User: The target is the CUB domain of mouse Kremen protein 2, and the binder is a nanobody.

Target sequence: CQGNWSAPQGVIYSPDFPDEYGPDRNCSWVLGQLGAVLELTFRLFELADSRDRLELRDVSSGNLLRAFDGAHPPPPGPLRLRTAALLLTFRSDARGHAQGFALTYRGL

Starting nanobody: EVQLLESGGGEVQPGGSLRLSCAASGFTSSTILQSWYRQAPGKQREWVSTIVGSGLTFYAESVKGRFTISRDNAKNTLYLQMSSLRAEDTAVYYCATLLEIRRGGRTYSEMYWGQGTLVTVKP

Folding the sequences together gives this model.
């Protein structure tokens, strides 16, 4: 699972959503060519454990901005990231399966 | 041992072109993204361009339309084609590769950097 989203707002789902994601997934999404700030809101976030992980990374610097896993979910409410292009990577291990995540985003 | 070696730098007149190469070796891990950065004397290192694992490309505004990032997976080599070069493009150019690392049953990511290649655009 992978994709490029250039629309000013949209929704990203974990693999197989609304069904559970399965093991050994390695997915990437790029949200690019937006404003200077990207706002994300997690509508659902349920990963199986700390080995199933969603990373949010600034494309231009390569810096890891935020990382979430089953033990460390995102806080409620909007998450504002100062980045013009965001790389999301989701990985699950051999035992990983859970409802997954759904998030909405918009460029500010 | 992961090694990145840049080449292709040199002197060029304004309006000229150069192609930088970054040969990668010593890794068996998956590449998350690969990038070019540059650093002019007395300035902070600045992002130039990125290609992600899916092949999508991104550019800093200052180089958009003039530079093209590409890669040859068979040769494990990253390229930066530079054209319409200007004096402000003078800098040491670095390639960087973000790798997925598996060590001791754990997975994490690390950024690896090359040594740099100098590009000089004569006034």
């Amino acid at each position: 699972c992978q994709g490029n989203w250039s629309a000013p707002q949209g929704v990203i789902y974990s693999p197989d959503f609304p069904d559970e994601y399965g093991p050994d997934r390695n997915c990437s999404w790029v949200l690019g060519q937006l404003g200077a700030v990207l706002e994300l809101t997690f509508r659902l976030f349920e990963l199986a454990d700390s080995r199933d992980r969603l990373e949010l990374r600034d494309v231009s610097s390569g810096n890891l901005l935020r990382a979430f896993d089953g033990a460390h979910p995102p806080p409620p409410g909007p998450l504002r990231l100062r980045t013009a292009a965001l790389l999301l990577t989701f990985r699950s291990d051999a035992r990983g399966h859970a409802q997954g995540f759904a998030l909405t985003y918009r460029g500010l | 041992e992961v090694q990145l070696l840049e080449s292709g730098g040199g002197e060029v007149q304004p309006g000229g072109s150069l192609r930088l190469s970054c040969a990668a070796s010593g890794f068996t891990s998956s590449t998350i993204l690969q990038s070019w950065y540059r650093q002019a004397p007395g300035k902070q290192r600045e992002w130039v361009s990125t290609i992600v694992g899916s092949g999508l490309t991104f550019y800093a505004e200052s180089v958009k339309g003039r530079f093209t990032i590409s890669r040859d997976n068979a040769k494990n080599t990253l390229y930066l084609q530079m054209s319409s070069l200007r004096a402000e493009d003078t800098a040491v150019y670095y390639c960087a590769t973000l790798l997925e690392i598996r060590r001791g049953g754990r997975t994490y990511s690390e950024m690896y950097w090359g040594q740099g290649t100098l590009v000089t655009v004569k006034p």

What is the site like?

Model: It spans several strands and nearby loops, mixing nonpolar target residues such as Val30 and Val59 with polar ones such as Asn4, Ser28 and Arg57. Numbering is sequential along each chain, not by an antibody scheme. All structures and binding effects here are computed predictions rather than laboratory measurements.

User: The first round pairs T50Q in the binder's CDR2 with L98D in CDR3. Is that likely to hurt the interaction?

Model: Yes, it is predicted to hurt. Thr50 becomes a longer amide and nonpolar Leu98 becomes an acid. Neither the start nor this variant docks reliably, so contacts cannot explain the drop.

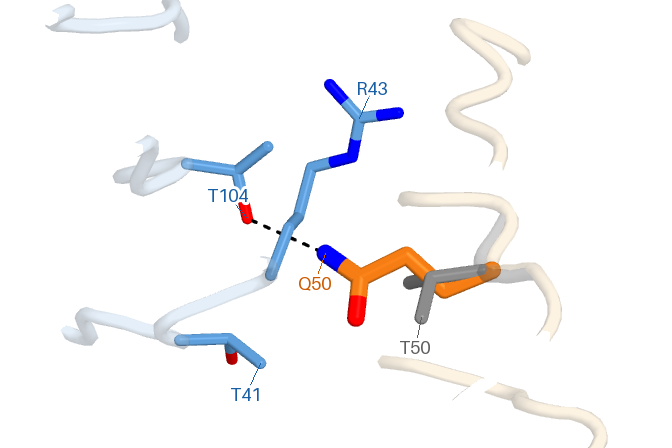
T50Q near target Thr41, Arg43 and Thr104, with the old binder laid onto the new pose, the old side chain gray, the new one orange and target residues blue. These views use one predicted model apiece and draw its polar contacts as dashes; the text goes by what most predictions agree on, which may be fewer bonds.

User: Could L33I in CDR1, together with L98Q, weaken the interaction?

Model: Yes, weaker binding is expected. Both pairs remove Leu98, which hints that its nonpolar side chain is useful, but neither isolates it, and the pose remains uncertain.

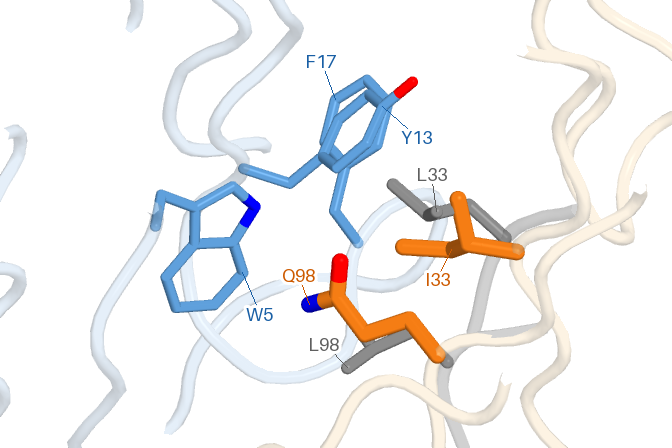
L33I and L98Q with target Trp5, Tyr13 and Phe17, the old binder overlaid on the new pose.

User: Does I32N in CDR1 with V52I in CDR2 compromise recognition?

Model: Yes, predicted recognition suffers. One swap makes a nonpolar position polar and the other adds bulk. Either could be responsible, and there is no dependable pose to consult.

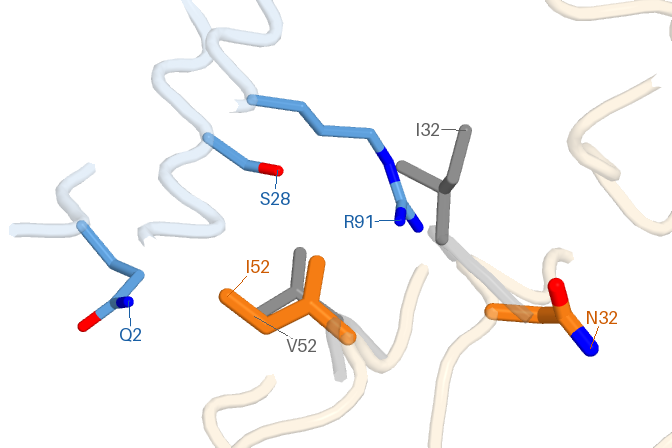
I32N and V52I with target Gln2, Ser28 and Arg91, the old binder overlaid on the new pose.

User: Could you tell me whether E100Q in CDR3 is likely to hurt?

Model: Yes, the prediction is worse. Glutamine keeps roughly the shape of Glu100 without its negative charge, so the charge may matter, though the docking is too uncertain to name a partner.

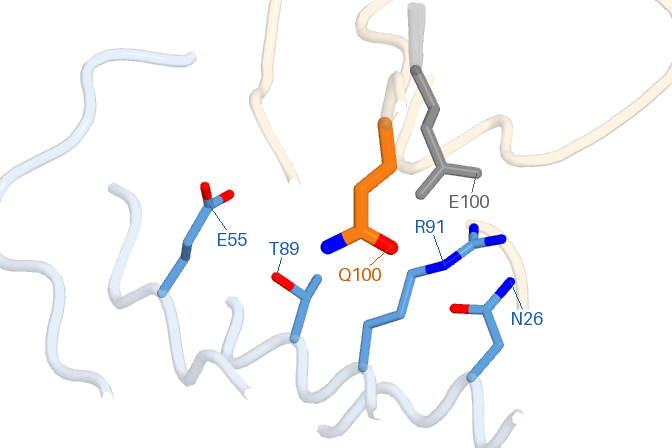
E100Q with target Asn26, Glu55, Thr89 and Arg91.

User: Could L56P in CDR2 weaken the interaction?

Model: Yes, it is expected to. Proline restricts the backbone and removes its amide hydrogen, which may not suit this loop, but no trustworthy pose backs that up.

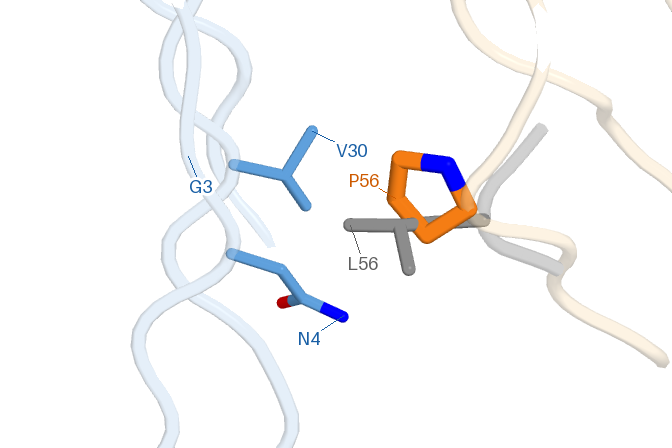
L56P with target Gly3, Asn4 and Val30.

User: Does S54D, also in CDR2, compromise recognition?

Model: Yes, modelled recognition declines. A small hydroxyl gives way to a negative charge, and with the binder's placement unresolved, the cause is unclear.

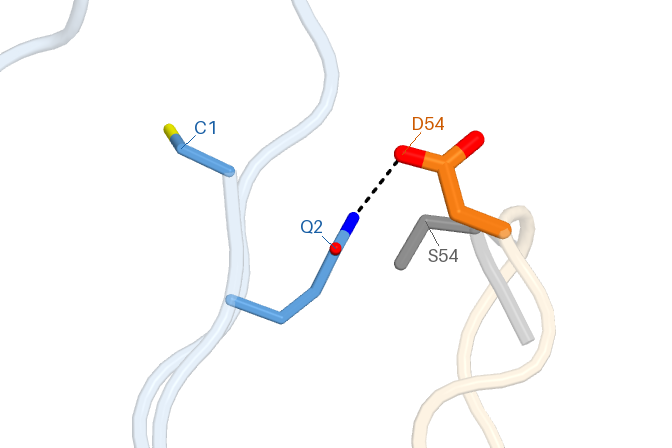
S54D with target Cys1 and Gln2, the old binder overlaid on the new pose.

User: Is S54P likely to hurt the interaction?

Model: Yes, it is predicted to. Proline, like aspartate, does worse than Ser54 here, again without reliable contacts to say why.

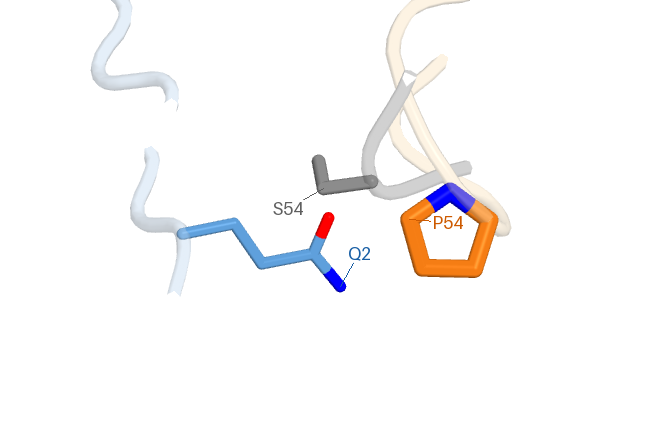
S54P with target Gln2, the old binder overlaid on the new pose.

User: Could S109L in CDR3 weaken the interaction?

Model: Yes, the computed interaction weakens. Leucine is larger than serine and its side chain cannot hydrogen bond. Either difference might matter, but the pose is unsettled.

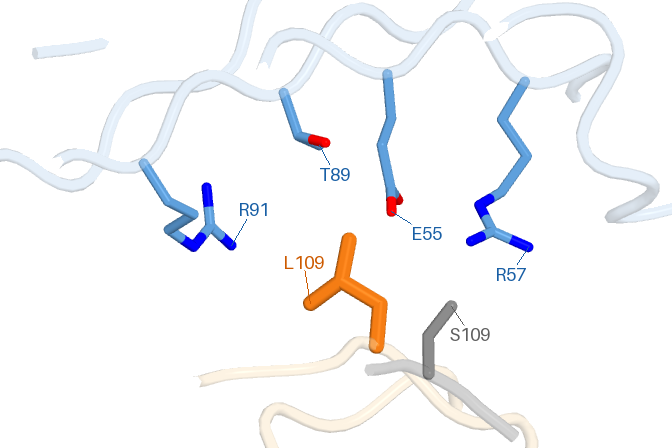
S109L with target Glu55, Arg57, Thr89 and Arg91.

User: Does T50D compromise recognition?

Model: Yes, predicted recognition is poorer. An acid may be unwelcome in place of neutral Thr50, although no firm pose shows why. The start remains the running best.

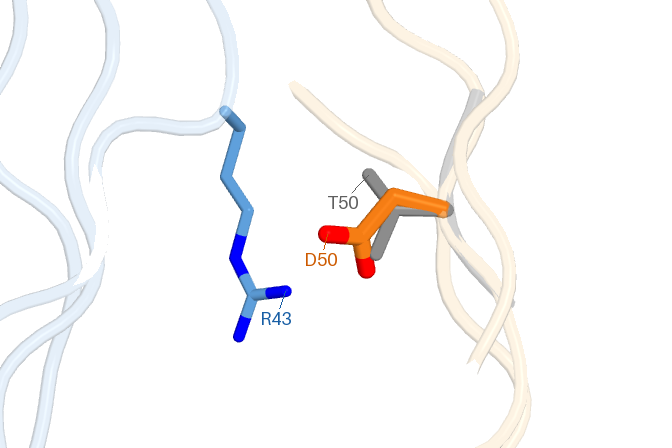
T50D with target Arg43, the old binder overlaid on the new pose.

User: Could you tell me whether L56T, with T107D in CDR3, is likely to hurt?

Model: No, it is predicted to help a great deal. Where the start has no reliable placement, this design docks convincingly. Binder Thr56 rests against target Asn4 and hydrogen bonds to it, which a leucine side chain cannot do. Binder Asp107 makes no lasting target contact. That suggests a role for Thr56, but the swaps arrive together, so the credit stays with the pair. Both carry forward into the running best.

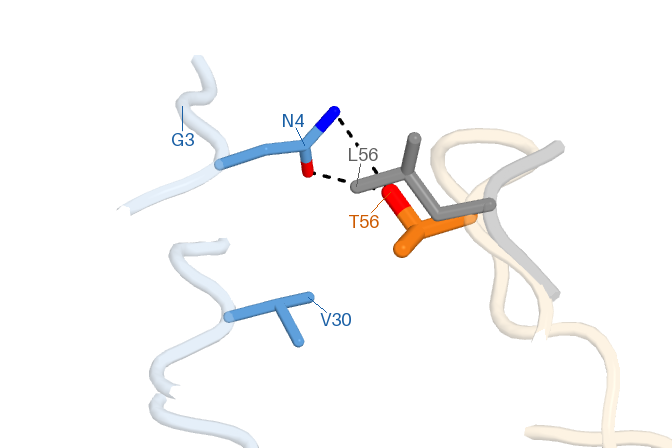
L56T with target Gly3, Asn4 and Val30.

User: Could F58L in CDR2 weaken the interaction?

Model: Unlikely; it is predicted to strengthen it. Binder Phe58 lies against target Val30, Gln33, Val59 and Ala85, whereas Leu58 keeps only Val30 in this model. Binder Val52 now reaches Val30 too, while Thr56 loses its hydrogen bond to target Asn4. The smaller nonpolar side chain may let CDR2 settle better around Val30. Leu58 joins the running best.

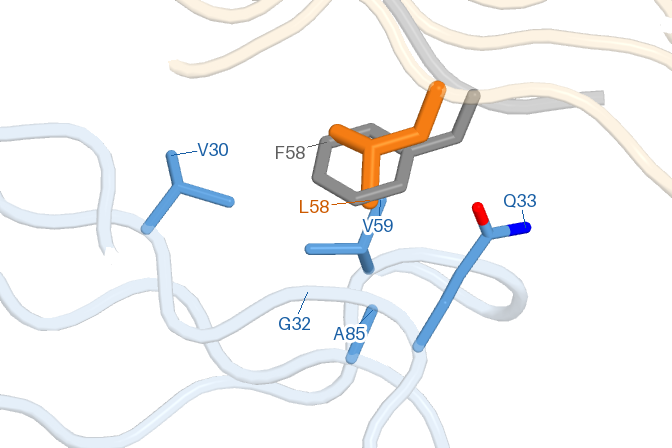
F58L with target Val30, Gly32, Gln33, Val59 and Ala85.

User: Does G53S in CDR2 compromise recognition?

Model: No, predicted recognition is about the same. Neither glycine nor serine engages the target steadily here. Binder Leu98 loses touch with target Gly62, at no evident cost. The running best keeps Gly53.

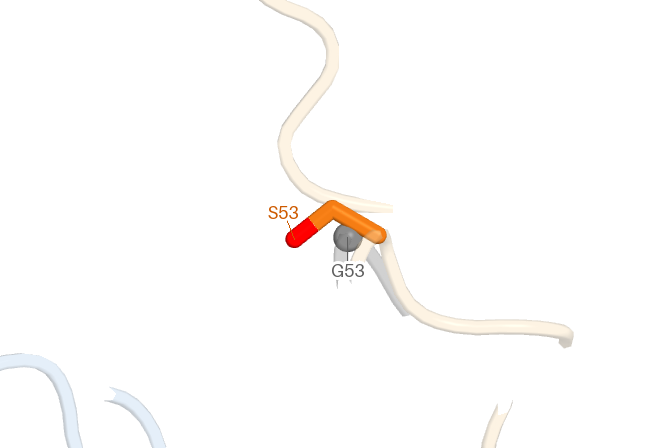
G53S, with no target residue close enough to be drawn.

User: Is S54H likely to hurt the interaction?

Model: No, it is expected to help. Binder Ser54 touches only target Gln2. His54 keeps that contact, reaches target Ser28 and Trp29, and hydrogen bonds to Ser28 and the backbone of Gly3. Its ring offers both a broad surface and polar nitrogens, which plausibly suits these strands. His54 joins the running best.

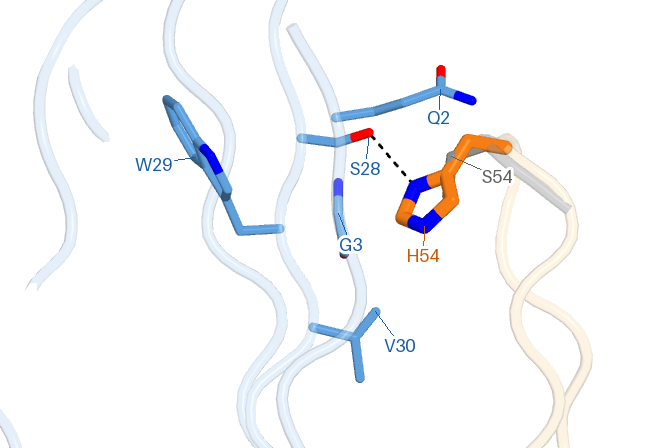
S54H with target Gln2, Gly3, Ser28, Trp29 and Val30.

User: Could T56I weaken the interaction?

Model: Yes, weaker binding is predicted. Ile56 touches target Asn4 and Val30 just as Thr56 does, but binder His54 loses target Trp29, and binder Leu98 loses Gly62. A larger, wholly nonpolar side chain beside Asn4 may nudge the loop out of place. Thr56 stays.

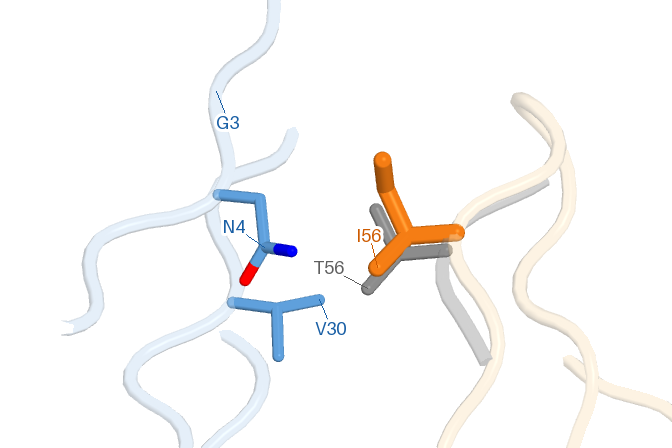
T56I with target Gly3, Asn4 and Val30.

User: Does H54A compromise recognition?

Model: Yes, modelled recognition is compromised. Ala54 retains only target Gln2, giving up both hydrogen bonds and the contacts with Ser28 and Trp29. Binder Glu100 gains contact with target Arg91, apparently too little to compensate. This supports the value of the histidine ring, and His54 stays.

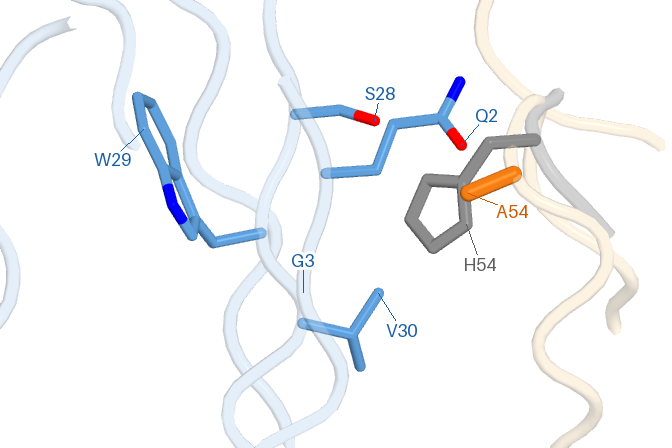
H54A with target Gln2, Gly3, Ser28, Trp29 and Val30.

User: Could you tell me whether S109Y is likely to hurt?

Model: Yes, it is predicted to hurt. Binder Ser109 hydrogen bonds to target Arg57. Tyr109 bonds to target Glu55 instead and lies against both residues, while binder Ile32 loses Arg57 and Leu98 loses Gly62. Since leucine also fares worse here, bulk is a plausible problem. Ser109 stays.

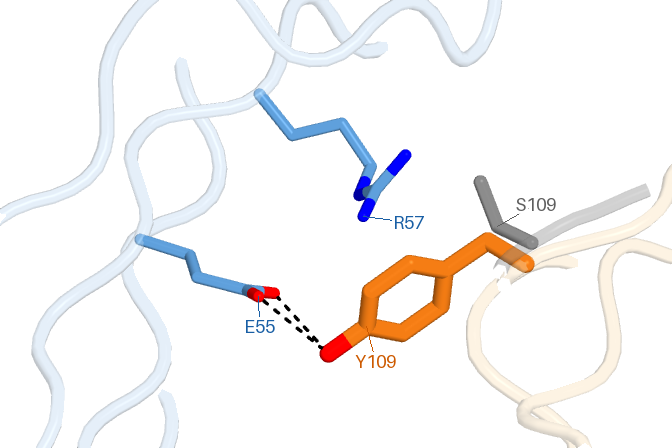
S109Y with target Glu55 and Arg57.

User: Which design is best overall?

Model: The one carrying S54H, L56T, F58L and T107D. It is predicted to bind far better than the start, with a confidently modelled interface.

Final nanobody: EVQLLESGGGEVQPGGSLRLSCAASGFTSSTILQSWYRQAPGKQREWVSTIVGHGTTLYAESVKGRFTISRDNAKNTLYLQMSSLRAEDTAVYYCATLLEIRRGGRDYSEMYWGQGTLVTVKP

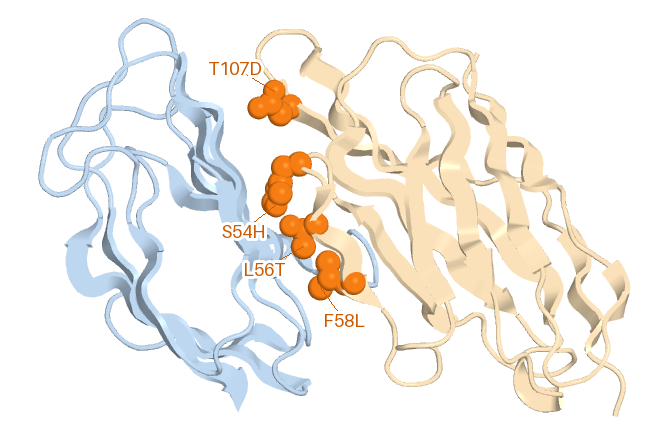
The whole final complex, with the target pale blue, the binder pale orange and side chains that differ from the start as orange spheres.

User: What does this target want from a binder?

Model: The predictions favor a CDR2 fitted around target Val30: a hydrogen-bonding ring at His54, a small polar Thr56 beside target Asn4, and moderately sized nonpolar side chains at Val52 and Leu58. Neutral Thr50 meets target Val59.

In CDR3, they favor acidic Glu100, which forms a salt bridge with target Arg91 in the final model, and small Ser109 bonding to target Arg57. Nonpolar Leu98 and CDR1's Ile32 also lie against that arginine, though neither is swapped alone. Asp107 comes along without a clear role.

Binder Tyr37 and Trp47 meet target Ser60, while Lys64 and the backbone of Tyr59 hydrogen bond to target Gln33, but no round tests those positions.

The predictions disfavor aspartate at binder position 50, aspartate, proline or alanine at 54, proline or isoleucine at 56, a return to phenylalanine at 58, loss of the charge at 100, and bulky side chains at 109.